Single replacements in an antibody Fv modelled against an SCP2 domain-containing protein

The starting design was an antibody Fv, modelled with both variable domains resting on an SCP2 domain-containing protein from unclassified Acidobacteriota. All structures, gains, losses and ties described here were computed, not measured.

Target sequence, possibly one domain of the protein: MTTEILSEAWAQAWSEALNGSESYRTAAAGWEGAVAVAVRGEPARGIEARAVLLDLWHGACRAARVAGPGDLETARFILTADAATWVELLRGGLDPVPAVMSGRLELTKGSVMSLLPHVAAAKELVAVGRSLPATLPPGWPAP

Starting design, VH and VL: VH: EVQLQESGPSLVKPSQTLSLTCSVTGDLLSQVTQNWIRKFPGNKLEYMGYIRANGHTTYSPSLKSRISITRDTSKNQHYLQLNSVTSEDTATYYCASLYRPNLLLEYYWGQGTTLTVSS VL: DIVMTQSHKFMSTSVGHRVSITCKASQDIYKDLAWYQQKPGQSPKLLIYWASTRQTGVPDRFTGSGSGTDFTLTISNVQSEDLADYFCQQINNNNYTFGGGTKLEIK

Co-folded model of the target and the binder:
């Protein structure tokens, strides 16, 4: 099923795909803590700020949803970027760790130093996200 | 081999601006962040902030109103400015580079420079 | 803010003995904890990151343990060159808060 990026349906599709991925399970076996992924709002372009929470633990996604304020407070990492960067990440033109190192993907919660042991898990998380049939929200730049 | 060296005045008067330079030599291709840390008399360390390759900065909340970290990529230098200093800003100041070459974590520190705030 | 507490400012031991230095976080920081050694007249040196991962070149007599809020740096077979201040640091968020330090004295 095709889902809009950062919707409830998209979050559920990602969670189901993660739980079905042996590659993710292996790479993320040591991962502890929820991750939120967020897009910055751009009012001039009609782009709404949004976030999805993934409750990640030892290679499994235990829950997924559009993030509320309480989710953002309890998340271990919040990864934030503009819409153009998310399009590039999700179509495979940009890898998540280089994006964090360059500042294109901002850690608005967490730290660079705490993310670095999880490079393989981060790559697989994004790779699974790229596999989802998805549509762009209003105002997002076309690939 | 990566080397860092702090430089600047050793004495600054209260209410003035503290300005320090970090000069970096060696391989910087995998640089992650350029950091400033200080150690007070009494042996306490305080993380001050960092600057990334794209110029984005992150500062300690306690210093956010007074601190500025900048860089000159052509000189391979990073700069710390701290405004409106008091005697409480007397410390040894360190610059440090966090690197991740070949998936290893490396954290290189300068030798430190002692700066006194006194009339 | 995350506060990091090292309850002992000083500890004494002898060469060949074992010592444990503790650090407590004011909230759950998972394994986001680093340990630094600072010898007299030197800059800090990263010993351990992610609670238990030794930095390259650090002897395996230095071990880190713990998760959540309680962390320990253990030095087995203490050597005379281990005379230093030891600091923990939370690396869970970008404030990177340090503990107050523990000075290890070697008799």
């Amino acid at each position: 099923m095709t889902t809009e990026i950062l919707s409830e349906a998209w979050a559920q599709a990602w969670s189901e795909a993660l739980n079905g991925s042996e590659s993710y399970r292996t790479a993320a076996a040591g991962w502890e803590g929820a991750v939120a992924v967020a897009v910055r709002g751009e009012p001039a372009r009609g782009i709404e700020a949004r976030a999805v929470l993934l409750d990640l633990w030892h290679g499994a996604c235990r829950a997924a949803r559009v993030a509320g304020p309480g989710d953002l407070e309890t998340a271990r990492f919040i990864l934030t970027a503009d819409a153009a960067t998310w399009v590039e990440l999700l179509r495979g033109g940009l890898d998540p760790v280089p994006a964090v190192m360059s500042g294109r993907l901002e850690l608005t919660k967490g730290s660079v130093m705490s993310l670095l042991p999880h490079v393989a898990a981060a790559k697989e998380l994004v790779a699974v996200g790229r596999s989802l049939p998805a549509t762009l929200p209003p105002g997002w730049p076309a690939p | 081999e990566v080397q860092l060296q702090e430089s600047g005045p050793s004495l600054v008067k209260p209410s003035q601006t503290l300005s320090l330079t970090c000069s970096v030599t060696g391989d910087l291709l995998s640089q992650v962040t350029q950091n400033w840390i200080r150690k007070f008399p009494g042996n306490k360390l305080e993380y001050m902030g960092y600057i990334r390759a794209n110029g984005h900065t992150t500062y300690s909340p306690s210093l956010k109103s007074r601190i500025s970290i900048t860089r000159d990529t052509s000189k391979n230098q990073h700069y710390l400015q701290l405004n409106s200093v008091t005697s409480e800003d007397t410390a040894t100041y360190y610059c440090a580079s966090l690197y991740r070459p070949n998936l290893l974590l490396e954290y290189y520190w300068g030798q430190g420079t002692t700066l006194t705030v006194s009339s | 803010d995350i506060v990091m507490t090292q309850s002992h400012k000083f500890m004494s031991t002898s060469v060949g003995h074992r010592v444990s230095i503790t650090c407590k976080a004011s909230q759950d920081i998972y394994k986001d904890l680093a340990w630094y050694q600072q010898k007299p007249g030197q800059s800090p040196k990263l010993l351990i990151y992610w609670a238990s991962t030794r930095q390259t070149g650090v002897p395996d007599r230095f071990t880190g343990s713990g998760s959540g809020t309680d962390f320990t740096l253990t030095i087995s077979n203490v050597q005379s060159e281990d005379l230093a201040d030891y600091f923990c640091q939370q690396i869970n968020n970008n404030n990177y808060t340090f503990g107050g330090g523990t000075k290890l004295e070697i008799k």

Numbering is sequential along each chain, and residues without a VH or VL label belong to the target. VH Leu105, VL Leu46, VL Ile91 and VL Tyr96 gathered around the target's helical Met113, whose backbone formed a hydrogen bond with VL Trp50. VL Tyr30 and VL Asp32 met the loop residue Arg76, while VH CDR-H2 lay against Ser102 and Gly103. Each trial was compared with the parent sequence, meaning the best design up to that point.

The first trial, VL Asn94Ser in CDR-L3, left the score essentially unchanged. Both side chains only grazed Gly110 and Ser111, so exchanging one small polar group for another probably mattered little. The parent sequence was retained.

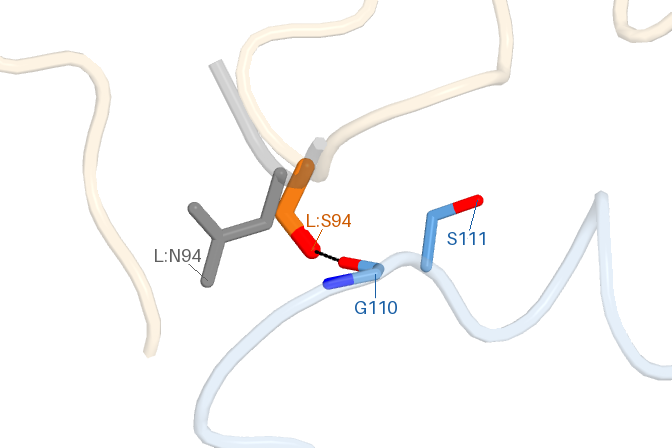
VL Asn94Ser near Gly110 and Ser111, with the old side chain gray, the new one orange and target residues blue. Each close-up shows one of several predicted models, with close polar atoms joined by dashes; the text counts only contacts that most of the models share.

VL Ile91Gln, also in CDR-L3, was far inferior by the score. Glutamine kept the backbone hydrogen bond to Ser111 and the contact with Met113, but VL Trp50 lost its hold on Met113 and Leu116. A flexible polar side chain may have fitted beside the methionine less well than compact, branched isoleucine.

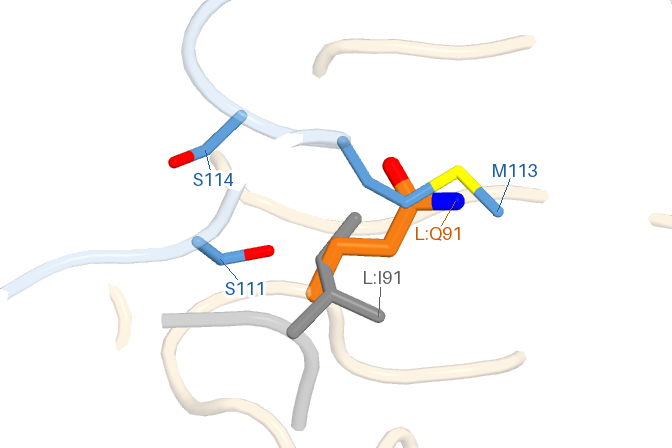
VL Ile91Gln with Ser111, Met113 and Ser114.

With VL Asp32Ala in CDR-L1, the design was much less likely to bind, by the model. Aspartate had formed a salt bridge with Arg76 and rested against Ser114, whereas alanine barely reached the serine. Depriving the arginine of its oppositely charged partner was the likely cause.

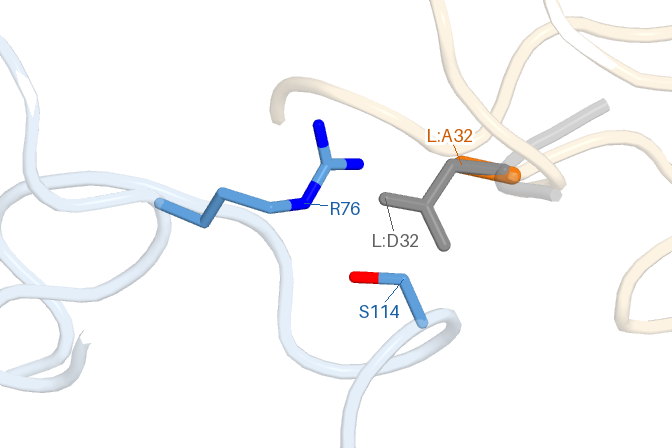
VL Asp32Ala with Arg76 and Ser114.

VH Val32Tyr in CDR-H1 gave an inferior design by the score. Valine had lightly touched Met101 and Val112, and tyrosine found no stable target contact. VL Trp50 again parted from Met113 and Leu116, which suggested that the larger ring disturbed the fit without adding useful packing.

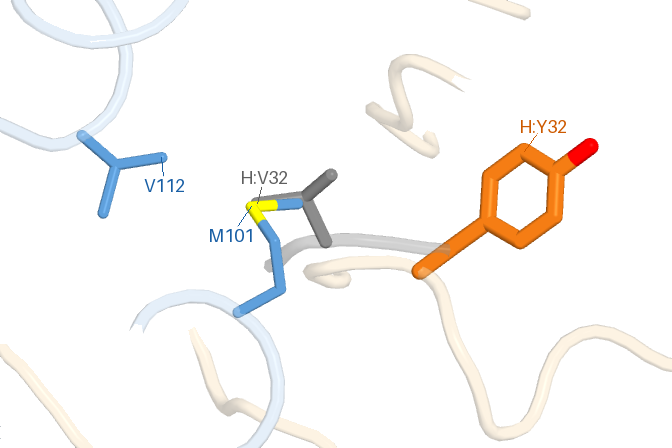
VH Val32Tyr near Met101 and Val112.

The model judged VL Tyr96Asp, in CDR-L3, less likely to bind. The ring had covered Ser111 and Met113, but aspartate made no lasting contact, and the Fv shifted on the target. A new salt bridge from VH Arg52 to Glu106 apparently could not compensate for losing aromatic packing on the methionine.

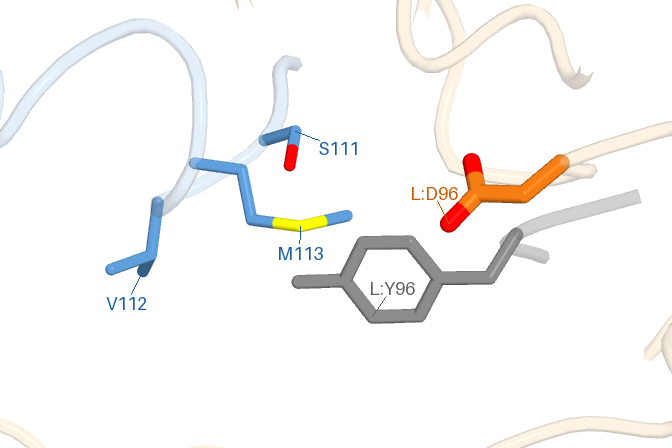
VL Tyr96Asp with Ser111, Val112 and Met113.

VL Asn92Tyr, in the same loop, proved markedly inferior by the score. Asparagine had sat at the edge of contact with Arg76, Gly110, Ser111 and Ser114. Tyrosine instead leaned on Lys109, and the pose moved, separating VL Tyr30 from Glu32 and VL Asp32 from Ser114. The ring was probably too bulky for the original space.

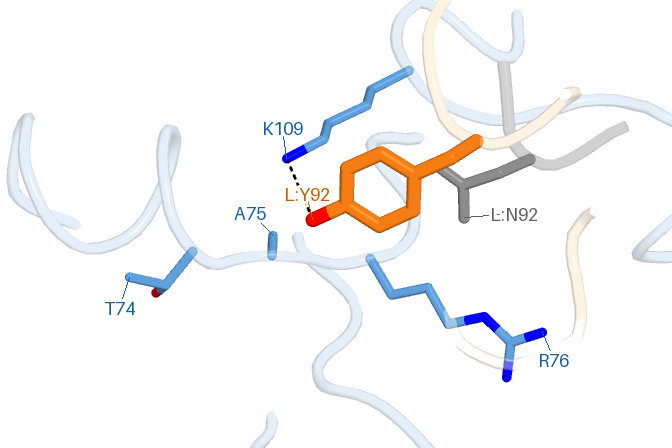
VL Asn92Tyr with Thr74, Ala75, Arg76 and Lys109.

VL Asn92Asp was also inferior by the score, though less severely. Aspartate made the same faint contacts as asparagine and formed no salt bridge with nearby Arg76, so the contacts offered no clear explanation. Together, the two replacements suggested a preference for a small, neutral polar side chain here.

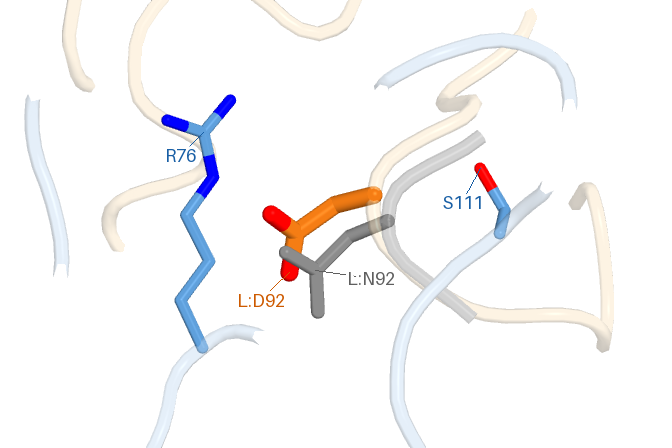
VL Asn92Asp with Arg76 and Ser111.

VL Ile91Leu made binding far less likely, by the model. Leucine still touched Met113 and was hydrogen-bonded to Ser111 through the backbone, but VL Tyr96 lost its packing on the methionine. Since both glutamine and leucine fared badly, the position seemed to depend on isoleucine's beta-branched shape, beyond hydrophobicity alone.

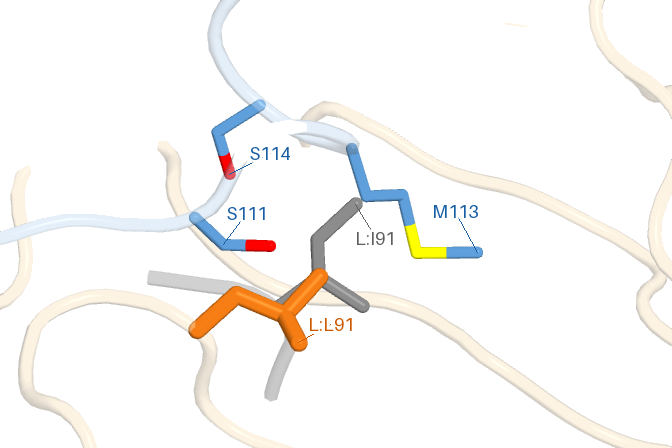
VL Ile91Leu with Ser111, Met113 and Ser114.

By the score, VL Tyr30Gly in CDR-L1 was greatly inferior. Tyrosine had lain across Glu32, Gly33 and Arg76, and glycine kept none of these contacts. The replacement removed a broad packing surface and may also have loosened the loop carrying VL Asp32. The starting design remained the parent sequence.

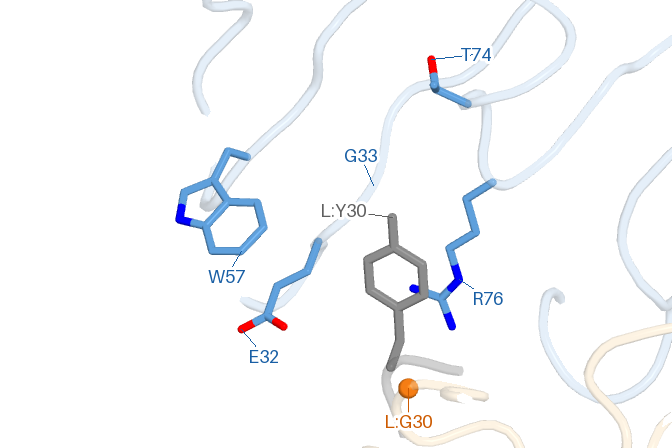
VL Tyr30Gly with Glu32, Gly33 and Arg76.

VL Trp50Tyr in CDR-L2 was superior by the score and became the parent sequence. Tryptophan had bonded to the Met113 backbone and packed against Leu116 and Pro117. Tyrosine formed hydrogen bonds with Arg76 and His118 and lay against both, as well as Ser114 and Pro117. A smaller ring with a hydroxyl plausibly suited this polar patch better. The pose also shifted, bringing VH Arg52 and VH Asn54 onto Glu106 at the expense of several VL contacts, so the benefit may not have been purely local.

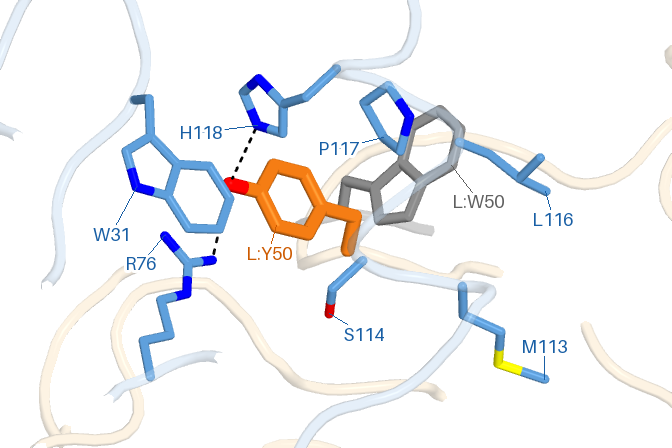
VL Trp50Tyr with Arg76, Met113, Ser114, Leu116, Pro117 and His118.

Relative to this new parent sequence, VL Asn93Thr in CDR-L3 was less likely to bind, by the model. Asparagine had no stable target contact, and threonine only brushed Ser111. Some earlier VL contacts returned, while VH Arg52 and VH Asn54 left Glu106. Any effect was probably indirect, perhaps through the shape of the loop.

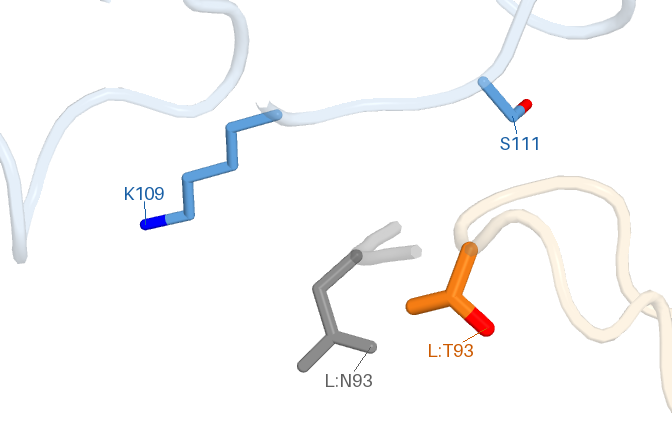
VL Asn93Thr near Lys109 and Ser111.

VH Arg52Asn in CDR-H2 made the design more likely to bind, by the model, and was carried forward alongside VL Trp50Tyr. Arginine's salt bridge with Glu106 gave way to asparagine packing on Gly103 and hydrogen-bonding to its backbone. VH Gln31 and VH Thr33 gained backbone-to-backbone hydrogen bonds with Ser102 and Met101, respectively, and VH Tyr50 bonded to Glu106. The shorter side chain appeared to let VH settle closer to the target's main chain.

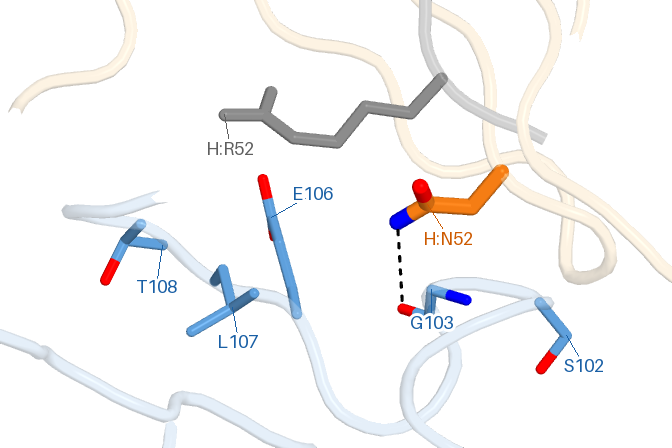
VH Arg52Asn with Ser102, Gly103 and Glu106.

VH Asn52's neighbor in CDR-H2 was changed by VH His56Asp, which was about level with the parent sequence by the score and was not kept. Histidine had packed against Arg40 and hydrogen-bonded to Glu106. Aspartate formed a salt bridge with Arg40 but brought its negative charge close to Glu106, so attraction and repulsion may have cancelled.

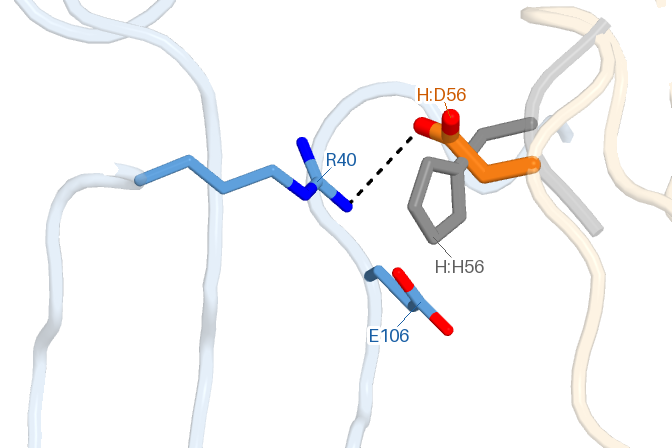
VH His56Asp with Arg40 and Glu106.

VH Leu98Asp in CDR-H3 was inferior by the score. Leucine had packed against Met113, whereas aspartate held no steady contact, and the backbone bonds from VH Gln31 and VH Thr33 to Ser102 and Met101 disappeared. As at VL position 96, a carboxylate seemed a poor substitute for a hydrophobic surface beside the methionine.

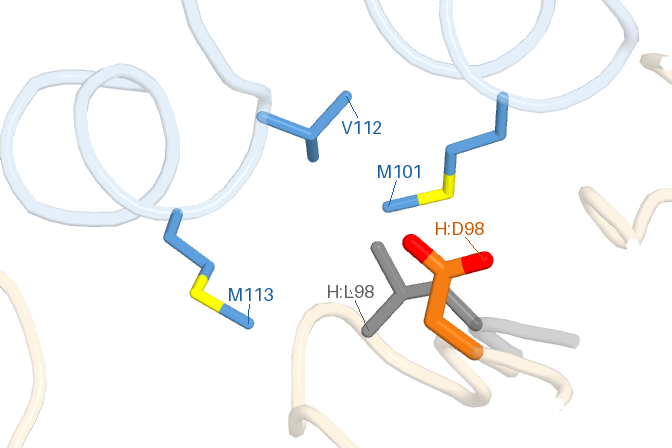
VH Leu98Asp with Met101, Val112 and Met113.

The best design overall was VL Trp50Tyr + VH Arg52Asn. It was far superior to the starting design by the score, and its interface was predicted with confidence.

Final design, VH and VL: VH: EVQLQESGPSLVKPSQTLSLTCSVTGDLLSQVTQNWIRKFPGNKLEYMGYINANGHTTYSPSLKSRISITRDTSKNQHYLQLNSVTSEDTATYYCASLYRPNLLLEYYWGQGTTLTVSS VL: DIVMTQSHKFMSTSVGHRVSITCKASQDIYKDLAWYQQKPGQSPKLLIYYASTRQTGVPDRFTGSGSGTDFTLTISNVQSEDLADYFCQQINNNNYTFGGGTKLEIK

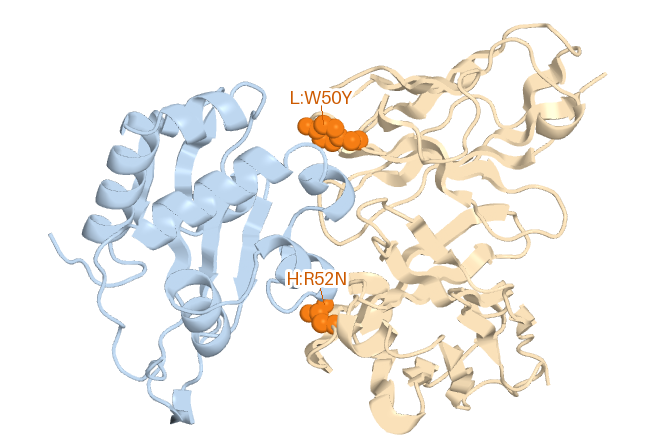
The whole final complex, with the target pale blue, the binder pale orange and the side chains that differ from the start shown as orange spheres.

For this target, the predictions favored a hydrophobic enclosure around Met113, bordered by well-placed polar groups. VH Leu98 and VL Ile91 packed on the methionine, supported by the untested framework residues VL Leu46 and VL Tyr49. Around Arg76, the preferred set was an aromatic ring at VL 30, an aspartate at VL 32 and a tyrosine at VL 50 that also reached His118. Along Met101 to Gly103, a short amide at VH 52 was favored over arginine and came with backbone hydrogen bonds from CDR-H1. VL Asn92 and VL Tyr96 were best left in place, and both bonded to the Gly110 backbone in the final model.

The predictions argued against aspartate at VH 98 or VL 92 and 96, bulky rings at VH 32 or VL 92, and removal of the side chains that met Arg76. They also disfavored replacing VL Ile91, even with leucine, or VL Asn93 with threonine. Serine at VL 94 and aspartate at VH 56 were tolerated when tried, but brought no predicted gain.